# Substitutions in a minibinder against HutX

The target is the heme utilization cytosolic carrier protein HutX from Gammaproteobacteria.

Target sequence: MTQPQLSLPGSDAKALMQLLATWDNTTTIVLHGGCVFEFKGPFPAGKEGEGYFNLDGPVPGFHGHIRLDAVDHIYLQSRQHRGRDSHAFCFQDKQGDNIFKVFLGRDSNGQLLESQLKTYLNIRDTLSLPNTGADQ

Starting binder: SRRLRRLEKLTRYILENGLEEKVEEFREQLKKVRRSRLARIKIIIGEYEKTAPKLAELLGKVLKQVRADAIRNNTFPESDDD

Folding the sequences together gives this model.
Amino acid sequence: MTQPQLSLPGSDAKALMQLLATWDNTTTIVLHGGCVFEFKGPFPAGKEGEGYFNLDGPVPGFHGHIRLDAVDHIYLQSRQHRGRDSHAFCFQDKQGDNIFKVFLGRDSNGQLLESQLKTYLNIRDTLSLPNTGADQ
Amino acid sequence: SRRLRRLEKLTRYILENGLEEKVEEFREQLKKVRRSRLARIKIIIGEYEKTAPKLAELLGKVLKQVRADAIRNNTFPESDDD
């Protein structure tokens, strides 16, 4: 199943997680069976091995193994939440269901971290297609 | 894709070693990849924002310029292969 135009192909997942490993204060959300688990803080560094990207940190309390061929695409979600901009990389399977999401980090005042926002918007703008319905 | 891997390696090599003199090589290699591959290169540049901010900014501007020119002129390659 193909994602909307604002998606990265799953083959970009490793590079994206390497970028995310340079970010602080992110929130990683794992969704399973109606349950939501949240990991707040640095995104763990990782290394590819045996078809996984292995998140081994060191980040206390957050380790994992991301099966790379399970990630079909990464949807860039931008929305308002309680009057504040919210941006997330949504790692999705072939059915379009979320495997996990990584939300951009905020400072102690609740504001999006400027370097993360700049990078996110630059990626999103690079993915944007020309306006096909408004030549005028 | 050989062109994409070559460009990825060049991008990281420039950013890791402060090689501003290789920016024109980056520009030329960037013209050889499909439009859909530019986001991957932007991701890689972003990885170095903390450690090489000025050079990351320069490469980002070059990428934006190459993308804009290729859109304007309809000159994106259809393949990453040589």

Every structure and every verdict on binding here was computed rather than measured.

## Ile43Asp and Leu63Arg

Against the starting design, the first reference, Ile43Asp with Leu63Arg was predicted to be strongly deleterious. Ile43, on binder helix 3, had nestled among target Leu8, Ala15, Leu19 and Ile123, while Leu63 on helix 4 only grazed target Thr126. The variant could not be placed reliably. Burying a carboxylate in that hydrophobic patch was probably costly, though the arginine may have contributed.

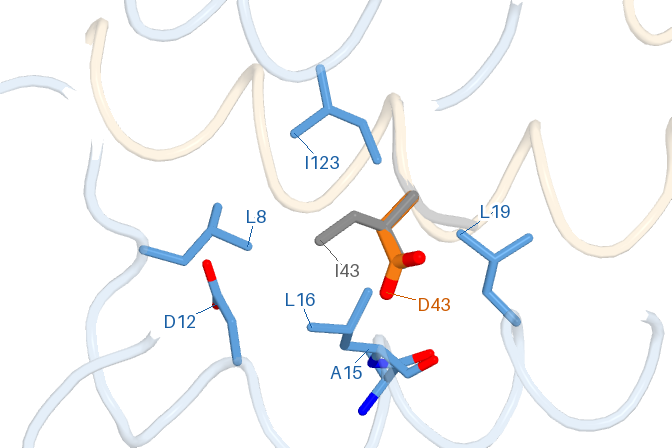
Ile43Asp overlaid on the reference pose near target Leu8, Ala15, Leu19 and Ile123, with the old side chain gray, the new one orange and target residues blue. Each close-up shows one of several predicted models, with close polar atoms joined by dashes; only those that persist from model to model count as bonds in the text.

## Arg12Tyr and Ile43Val

The variant carrying Arg12Tyr and Ile43Val ranked far lower. Arg12, on binder helix 1, had hydrogen-bonded to target Gln18. Valine kept position 43 hydrophobic but was a carbon shorter, and may have underfilled the patch. With no dependable model of the complex, neither loss could be singled out.

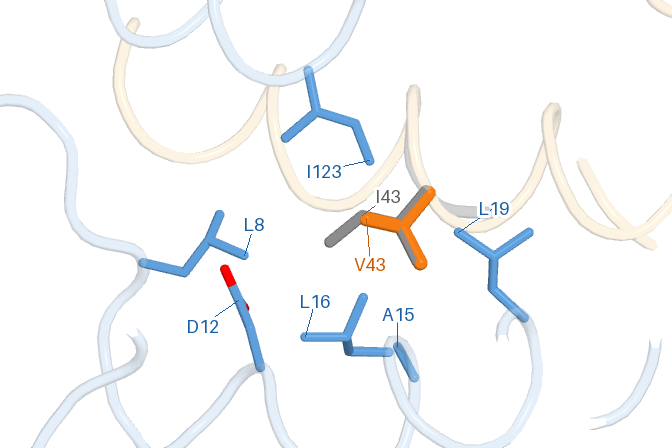
Ile43Val overlaid on the reference pose near target Leu8, Ala15, Leu19 and Ile123.

## Gly46Asn and Glu49Gln

The calculation strongly disfavored Gly46Asn with Glu49Gln. On binder helix 3, Gly46 had brushed target Leu19 and Thr119, and Glu49 had brushed target Ser115 and Lys118. No clear binding mode emerged. Asparagine may have crowded a close approach between helices, while glutamine removed a charge complementary to the target lysine.

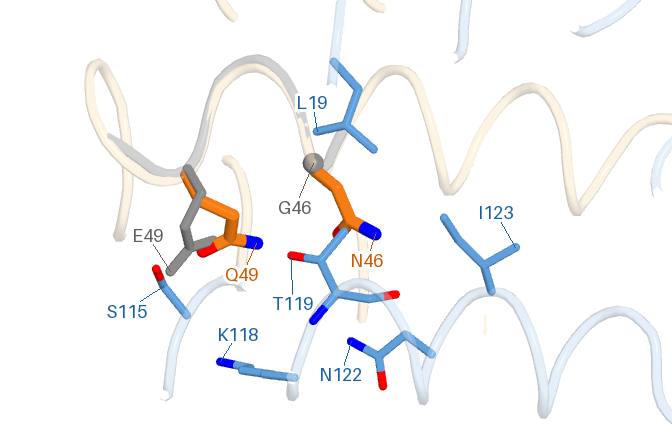
Gly46Asn and Glu49Gln overlaid on the reference pose near target Leu19, Ser115, Lys118 and Thr119.

## Ala39Leu and Arg40Asn

With Ala39Leu and Arg40Asn, the modelled interface deteriorated sharply. Binder Ala39 had rested against target Leu127, and its helix 3 neighbor Arg40 had made hydrogen bonds to target Ser11 and a salt bridge to Asp12. The variant's placement was uncertain. Leucine may have been too bulky, or asparagine too short to engage the target aspartate.

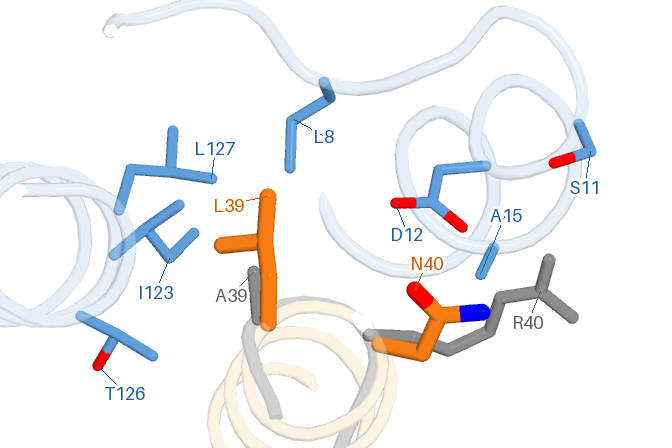
Ala39Leu and Arg40Asn overlaid on the reference pose near target Ser11, Asp12 and Leu127.

## Glu47Lys and Leu63Arg

Combining Glu47Lys with Leu63Arg was expected to reduce affinity greatly. Glu47, on binder helix 3, had lain against target Gln18 and Leu19 without a salt bridge. The variant yielded no trustworthy arrangement. Lysine plausibly fitted that uncharged surface poorly, but the arginine near target Thr126 was again a suspect.

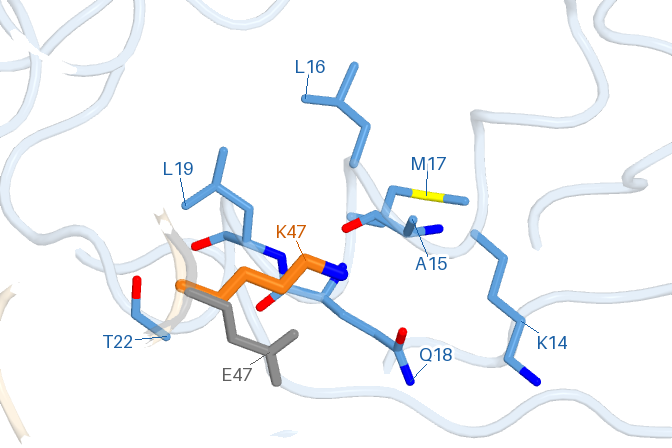
Glu47Lys overlaid on the reference pose near target Gln18 and Leu19.

## Tyr13Glu and Arg35Met

Tyr13Glu with Arg35Met ranked far below the reference. Tyr13, on binder helix 1, had no persistent partner on the target, whereas Arg35 on helix 3 had hydrogen-bonded to the backbone of target Ser128 and leaned on Pro130. The docking became indeterminate. Methionine cannot donate that bond, making it the likelier cause.

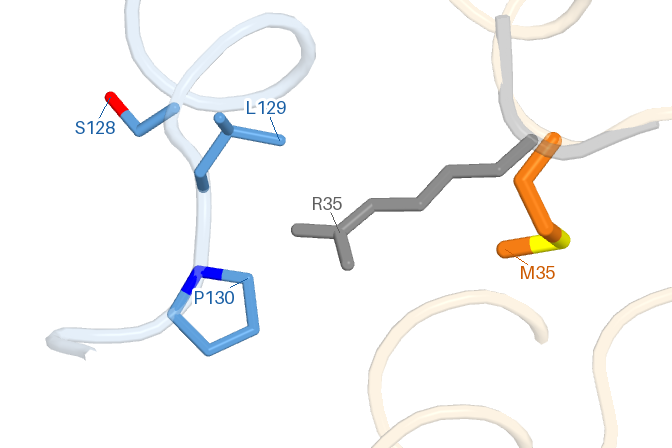
Arg35Met overlaid on the reference pose near target Ser128, Leu129 and Pro130.

## Lys42Arg and Ile43Lys

A large deleterious effect was predicted for Lys42Arg with Ile43Lys. Binder Lys42 had lain along target Asn122 and Ile123, and arginine preserved its charge. No convincing complex formed in the model. The more drastic change, a charge directed into the hydrophobic patch that binder Ile43 had filled, was probably the greater problem.

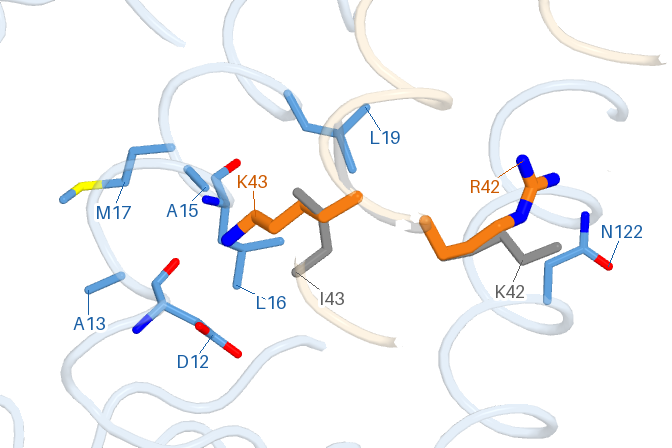
Lys42Arg and Ile43Lys overlaid on the reference pose near target Ala15, Leu19 and Asn122.

## Arg35Met and Arg37His

Arg35Met paired with Arg37His was heavily disfavored by the calculation. Arg37, on binder helix 3, had only skimmed target Ser11, and the variant could not be positioned with confidence. This second setback with Met35 suggested that the binder benefited from arginine beside the target's Ser128–Pro130 loop, although the substitution was never tested alone.

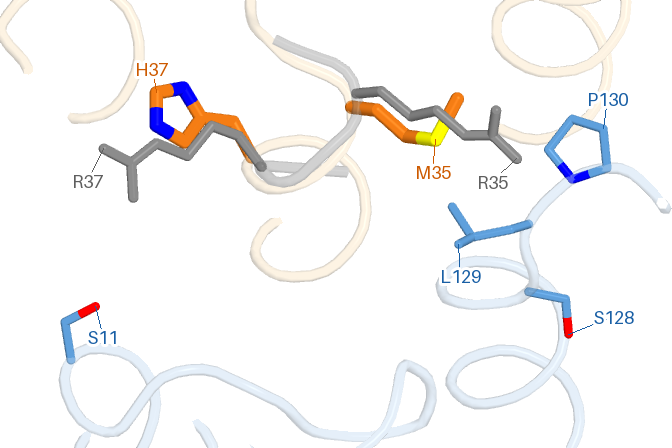
Arg35Met and Arg37His overlaid on the reference pose near target Ser11, Ser128 and Pro130.

## Glu47Asn and Leu63Arg

The modelled interface deteriorated badly with Glu47Asn and Leu63Arg, and the binder's orientation was unresolved. Asparagine, shorter than glutamate, offered less aliphatic surface to target Gln18 and Leu19. However, every variant containing Arg63 had fared this poorly, so the binder's helix 4 change could equally have been responsible.

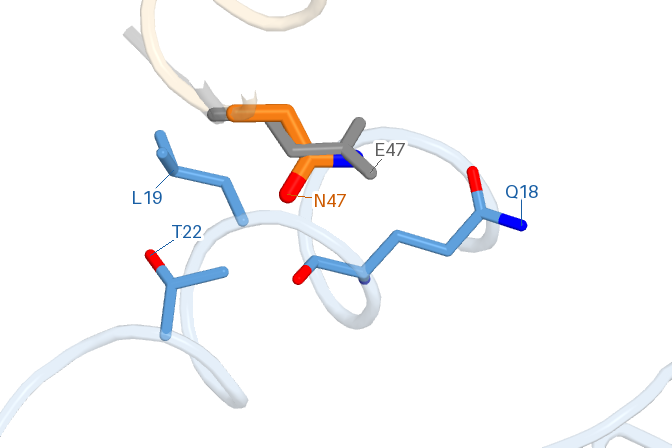
Glu47Asn beside target Gln18, Leu19 and Thr22.

## Arg12His and Arg35Gln

Arg12His with Arg35Gln was expected to reduce affinity severely. The binder arginines had reached target Gln18 and the Ser128 backbone, respectively, and without them no credible geometry was found. Histidine and glutamine can both form hydrogen bonds, but perhaps lacked the necessary reach or charge.

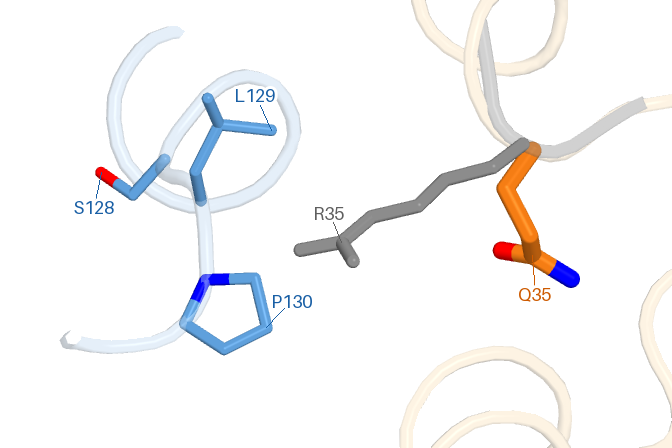
Arg35Gln overlaid on the reference pose near target Ser128, Leu129 and Pro130.

## Leu38Tyr and Glu47Met

Leu38Tyr with Glu47Met was predicted to be beneficial, and this variant became the reference. Tyr38, on binder helix 3, grazed target Thr126 just as leucine had. Met47 retained the contacts with target Gln18 and Leu19 and added Ala15. A flexible, nonpolar side chain plausibly covered this surface without the cost of desolvating a charge, though the tyrosine's share was not separated.

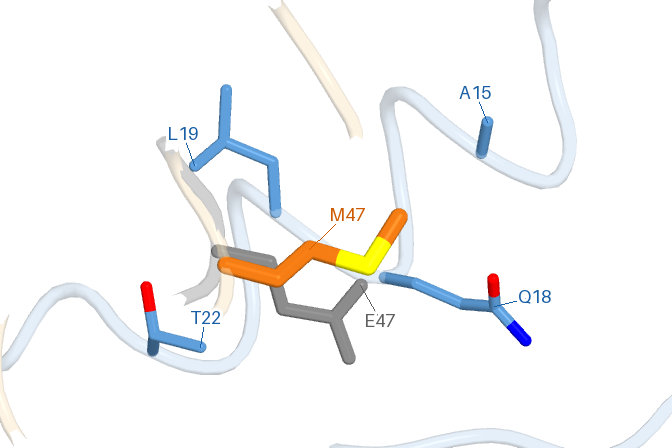
Glu47Met beside target Ala15, Gln18, Leu19 and Thr22.

## Arg35Leu and Met47Gln

Against the new reference, Arg35Leu with Met47Gln ranked far lower. Binder Arg35 had by then settled against target Leu129 and Thr132, while Met47 covered target Ala15, Gln18 and Leu19. The variant lacked a well-defined fit. Leucine sacrificed reach and charge, and glutamine restored polarity beside a target leucine; either could have hurt.

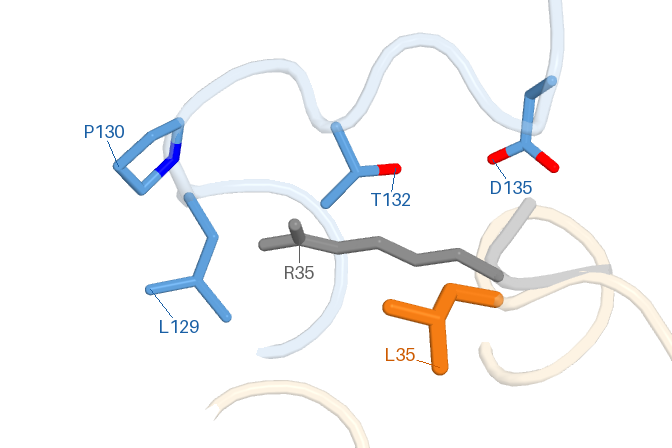
Arg35Leu overlaid on the reference pose near target Leu129, Pro130 and Thr132.

## Ala39Gly and Ile43His

The calculation weighed heavily against Ala39Gly with Ile43His and gave no secure placement. Glycine removed the binder methyl group that had met target Leu127, and it also tends to destabilize helices. Histidine presented a polar ring to target Leu8, Ala15, Leu19 and Ile123, probably a poor match for a site that had accommodated isoleucine.

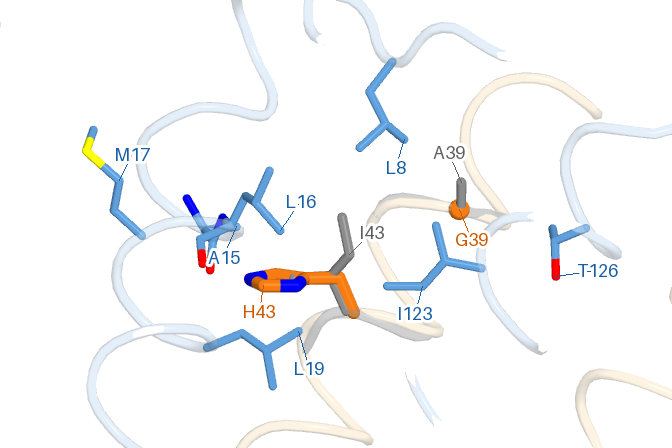
Ala39Gly and Ile43His overlaid on the reference pose near target Leu8, Ala15, Leu19 and Ile123.

## Tyr38His and Lys50Glu

Tyr38His with Lys50Glu was predicted to be highly deleterious. Lys50, on binder helix 3, had formed a salt bridge with target Asp24 and a hydrogen bond to the Thr22 backbone. Glu50 merely lay against target Leu19 and Thr22, and His38 lost the faint contact with target Thr126.

The binder shifted, perhaps through repulsion from Asp24. Its Arg12 left target Gln18 for Ser11 and Asp12, its Ala39 left target Leu127, and its Arg40 released the target Ser11 backbone.

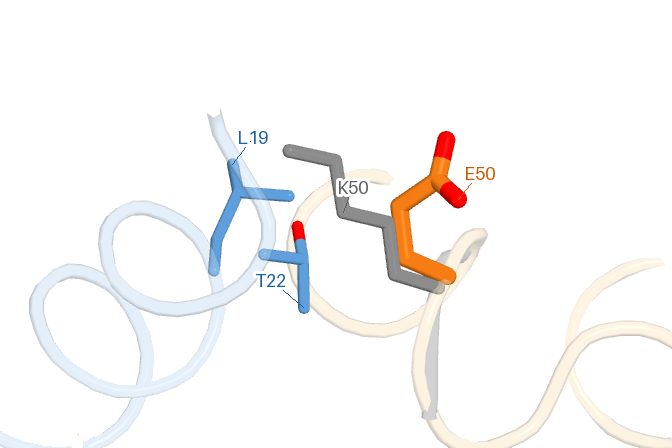
Lys50Glu near target Leu19 and Thr22, with the old binder overlaid on the new pose.

## Tyr13Glu and Gly60Met

The modelled interface improved with Tyr13Glu and Gly60Met, and both were carried into the reference. Binder Glu13, like the tyrosine, made no lasting target contact. On helix 4, Met60 reached target Asn122, which glycine had left untouched. Binder Lys42 and Lys64 gained hydrogen bonds to that asparagine, and Lys42 also met target Thr126, although binder Ala39 lost target Leu127.

Methionine probably helped by adding contact surface and stabilizing its helix. The tolerance of Glu13 here also strengthened the earlier suspicion of Arg35Met.

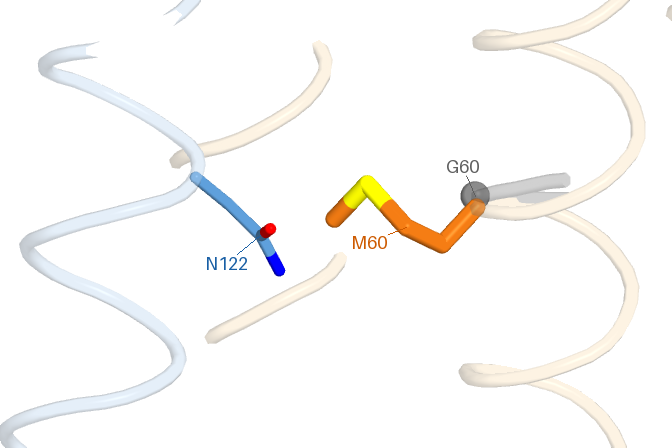
Gly60Met beside target Asn122.

## Lys50Glu and Arg67Glu

Lys50Glu with Arg67Glu was disfavored by the calculation. The binder adopted a different pose, with Glu50 again resting on target Leu19 and Thr22 and lacking the Asp24 salt bridge. Arg67, on helix 4, had lain against target Thr126, but Glu67 found no stable partner. Both Glu50 variants had displaced the binder, suggesting that the lysine helped hold it in register.

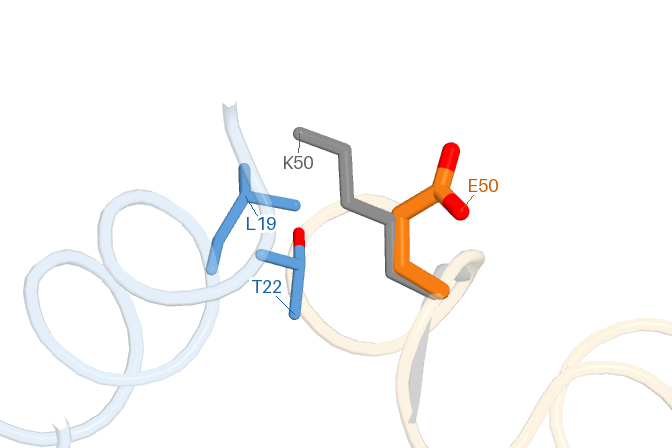
Lys50Glu near target Leu19 and Thr22, with the old binder overlaid on the new pose.

## Arg40His and Lys42Val

Arg40His with Lys42Val was expected to enhance affinity, and the variant took over as the reference. Binder His40 gave up the salt bridge to target Asp12 and the bond to the Ser11 backbone, but stayed against Asp12 and hydrogen-bonded to it. Binder Arg37 supplied the salt bridge instead.

Val42 lost the hydrogen bond to the target Asn122 backbone while keeping contact with Asn122, Ile123 and Thr126. Binder Ala39 regained target Leu127, and Arg67 bonded to the target Ser128 backbone. The more compact side chains may have let helix 3 seat better, though neither could be credited alone.

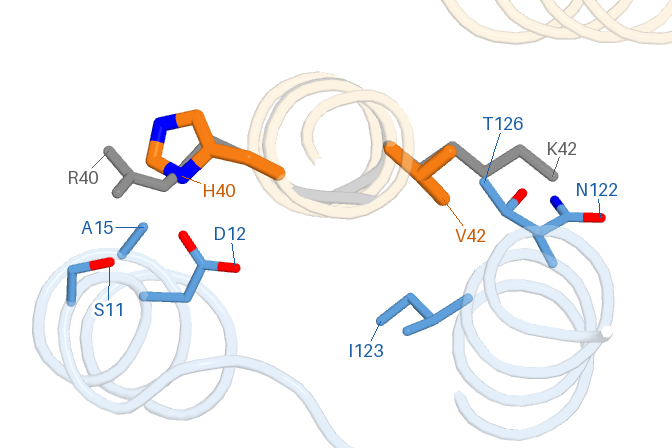
Arg40His and Lys42Val beside target Asp12, Asn122, Ile123 and Thr126.

## Tyr38Thr and Ile44Tyr

The variant with Tyr38Thr and Ile44Tyr ranked lower than the reference. Binder Thr38 still only brushed target Thr126. On helix 3, Tyr44 pressed more fully against target Ala15 than isoleucine had, and Ile43 picked up target Asp12. However, binder Arg12 lost its bond to target Gln18, and His40 its close packing with Asp12. The bulky ring may have disturbed more useful contacts than it made.

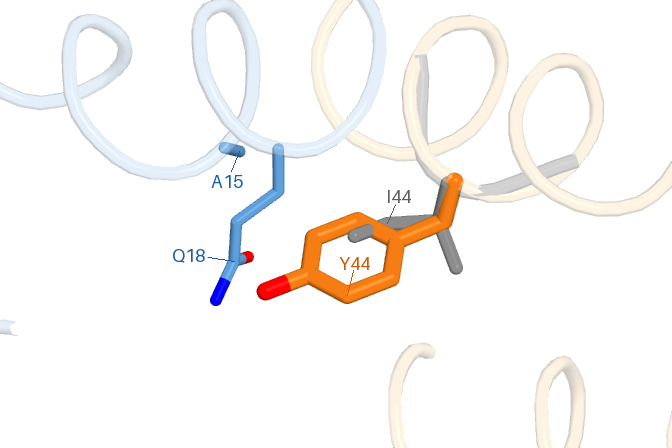
Ile44Tyr beside target Ala15 and Gln18.

## The resulting design

The best design carried Tyr13Glu, Leu38Tyr, Arg40His, Lys42Val, Glu47Met and Gly60Met. It ranked far higher than the starting binder, with a confidently predicted interface.

Final binder: SRRLRRLEKLTREILENGLEEKVEEFREQLKKVRRSRYAHIVIIIGMYEKTAPKLAELLMKVLKQVRADAIRNNTFPESDDD

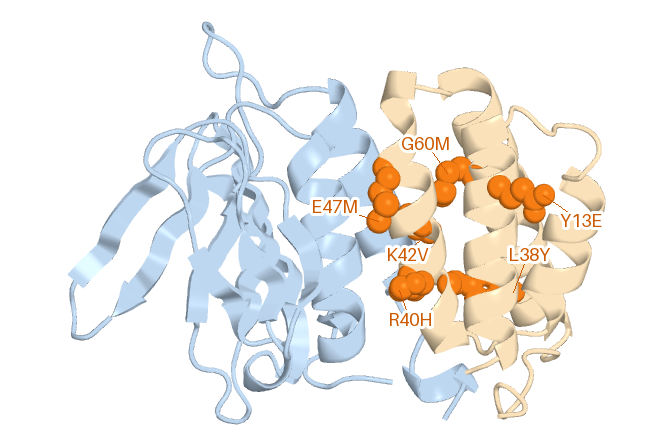
The final complex, with the target pale blue, the binder pale orange and side chains that differ from the start as orange spheres.

## What the predictions favor against HutX

The predictions favored a hydrophobic center on binder helix 3: Ile43 among target Leu8, Ala15, Leu16, Leu19 and Ile123, flanked by Met47 over Ala15, Gln18 and Leu19, and compact Val42 against Asn122, Ile123 and Thr126. Small residues appeared to suit binder positions 39 and 46. From helix 4, Met60 and Lys64 engaged target Asn122.

Around that center, the favored design placed complementary polar groups. Binder Arg37 and His40 met target Asp12, Lys50 met target Asp24 and the Thr22 backbone, and Glu49 met target Lys118. Long binder arginines at 12, 35 and 67 reached target Gln18, Pro130 and the Thr126 and Ser128 backbone, respectively.

The calculations disfavored variants that replaced binder Ile43, even with valine, or gave up Arg12 or Arg35. The same held for lysine, asparagine or glutamine at 47, glutamate at 50 or 67, arginine at 63 and tyrosine at 44. Since substitutions always came in pairs, these preferences remain inferences, best supported where a position was varied repeatedly.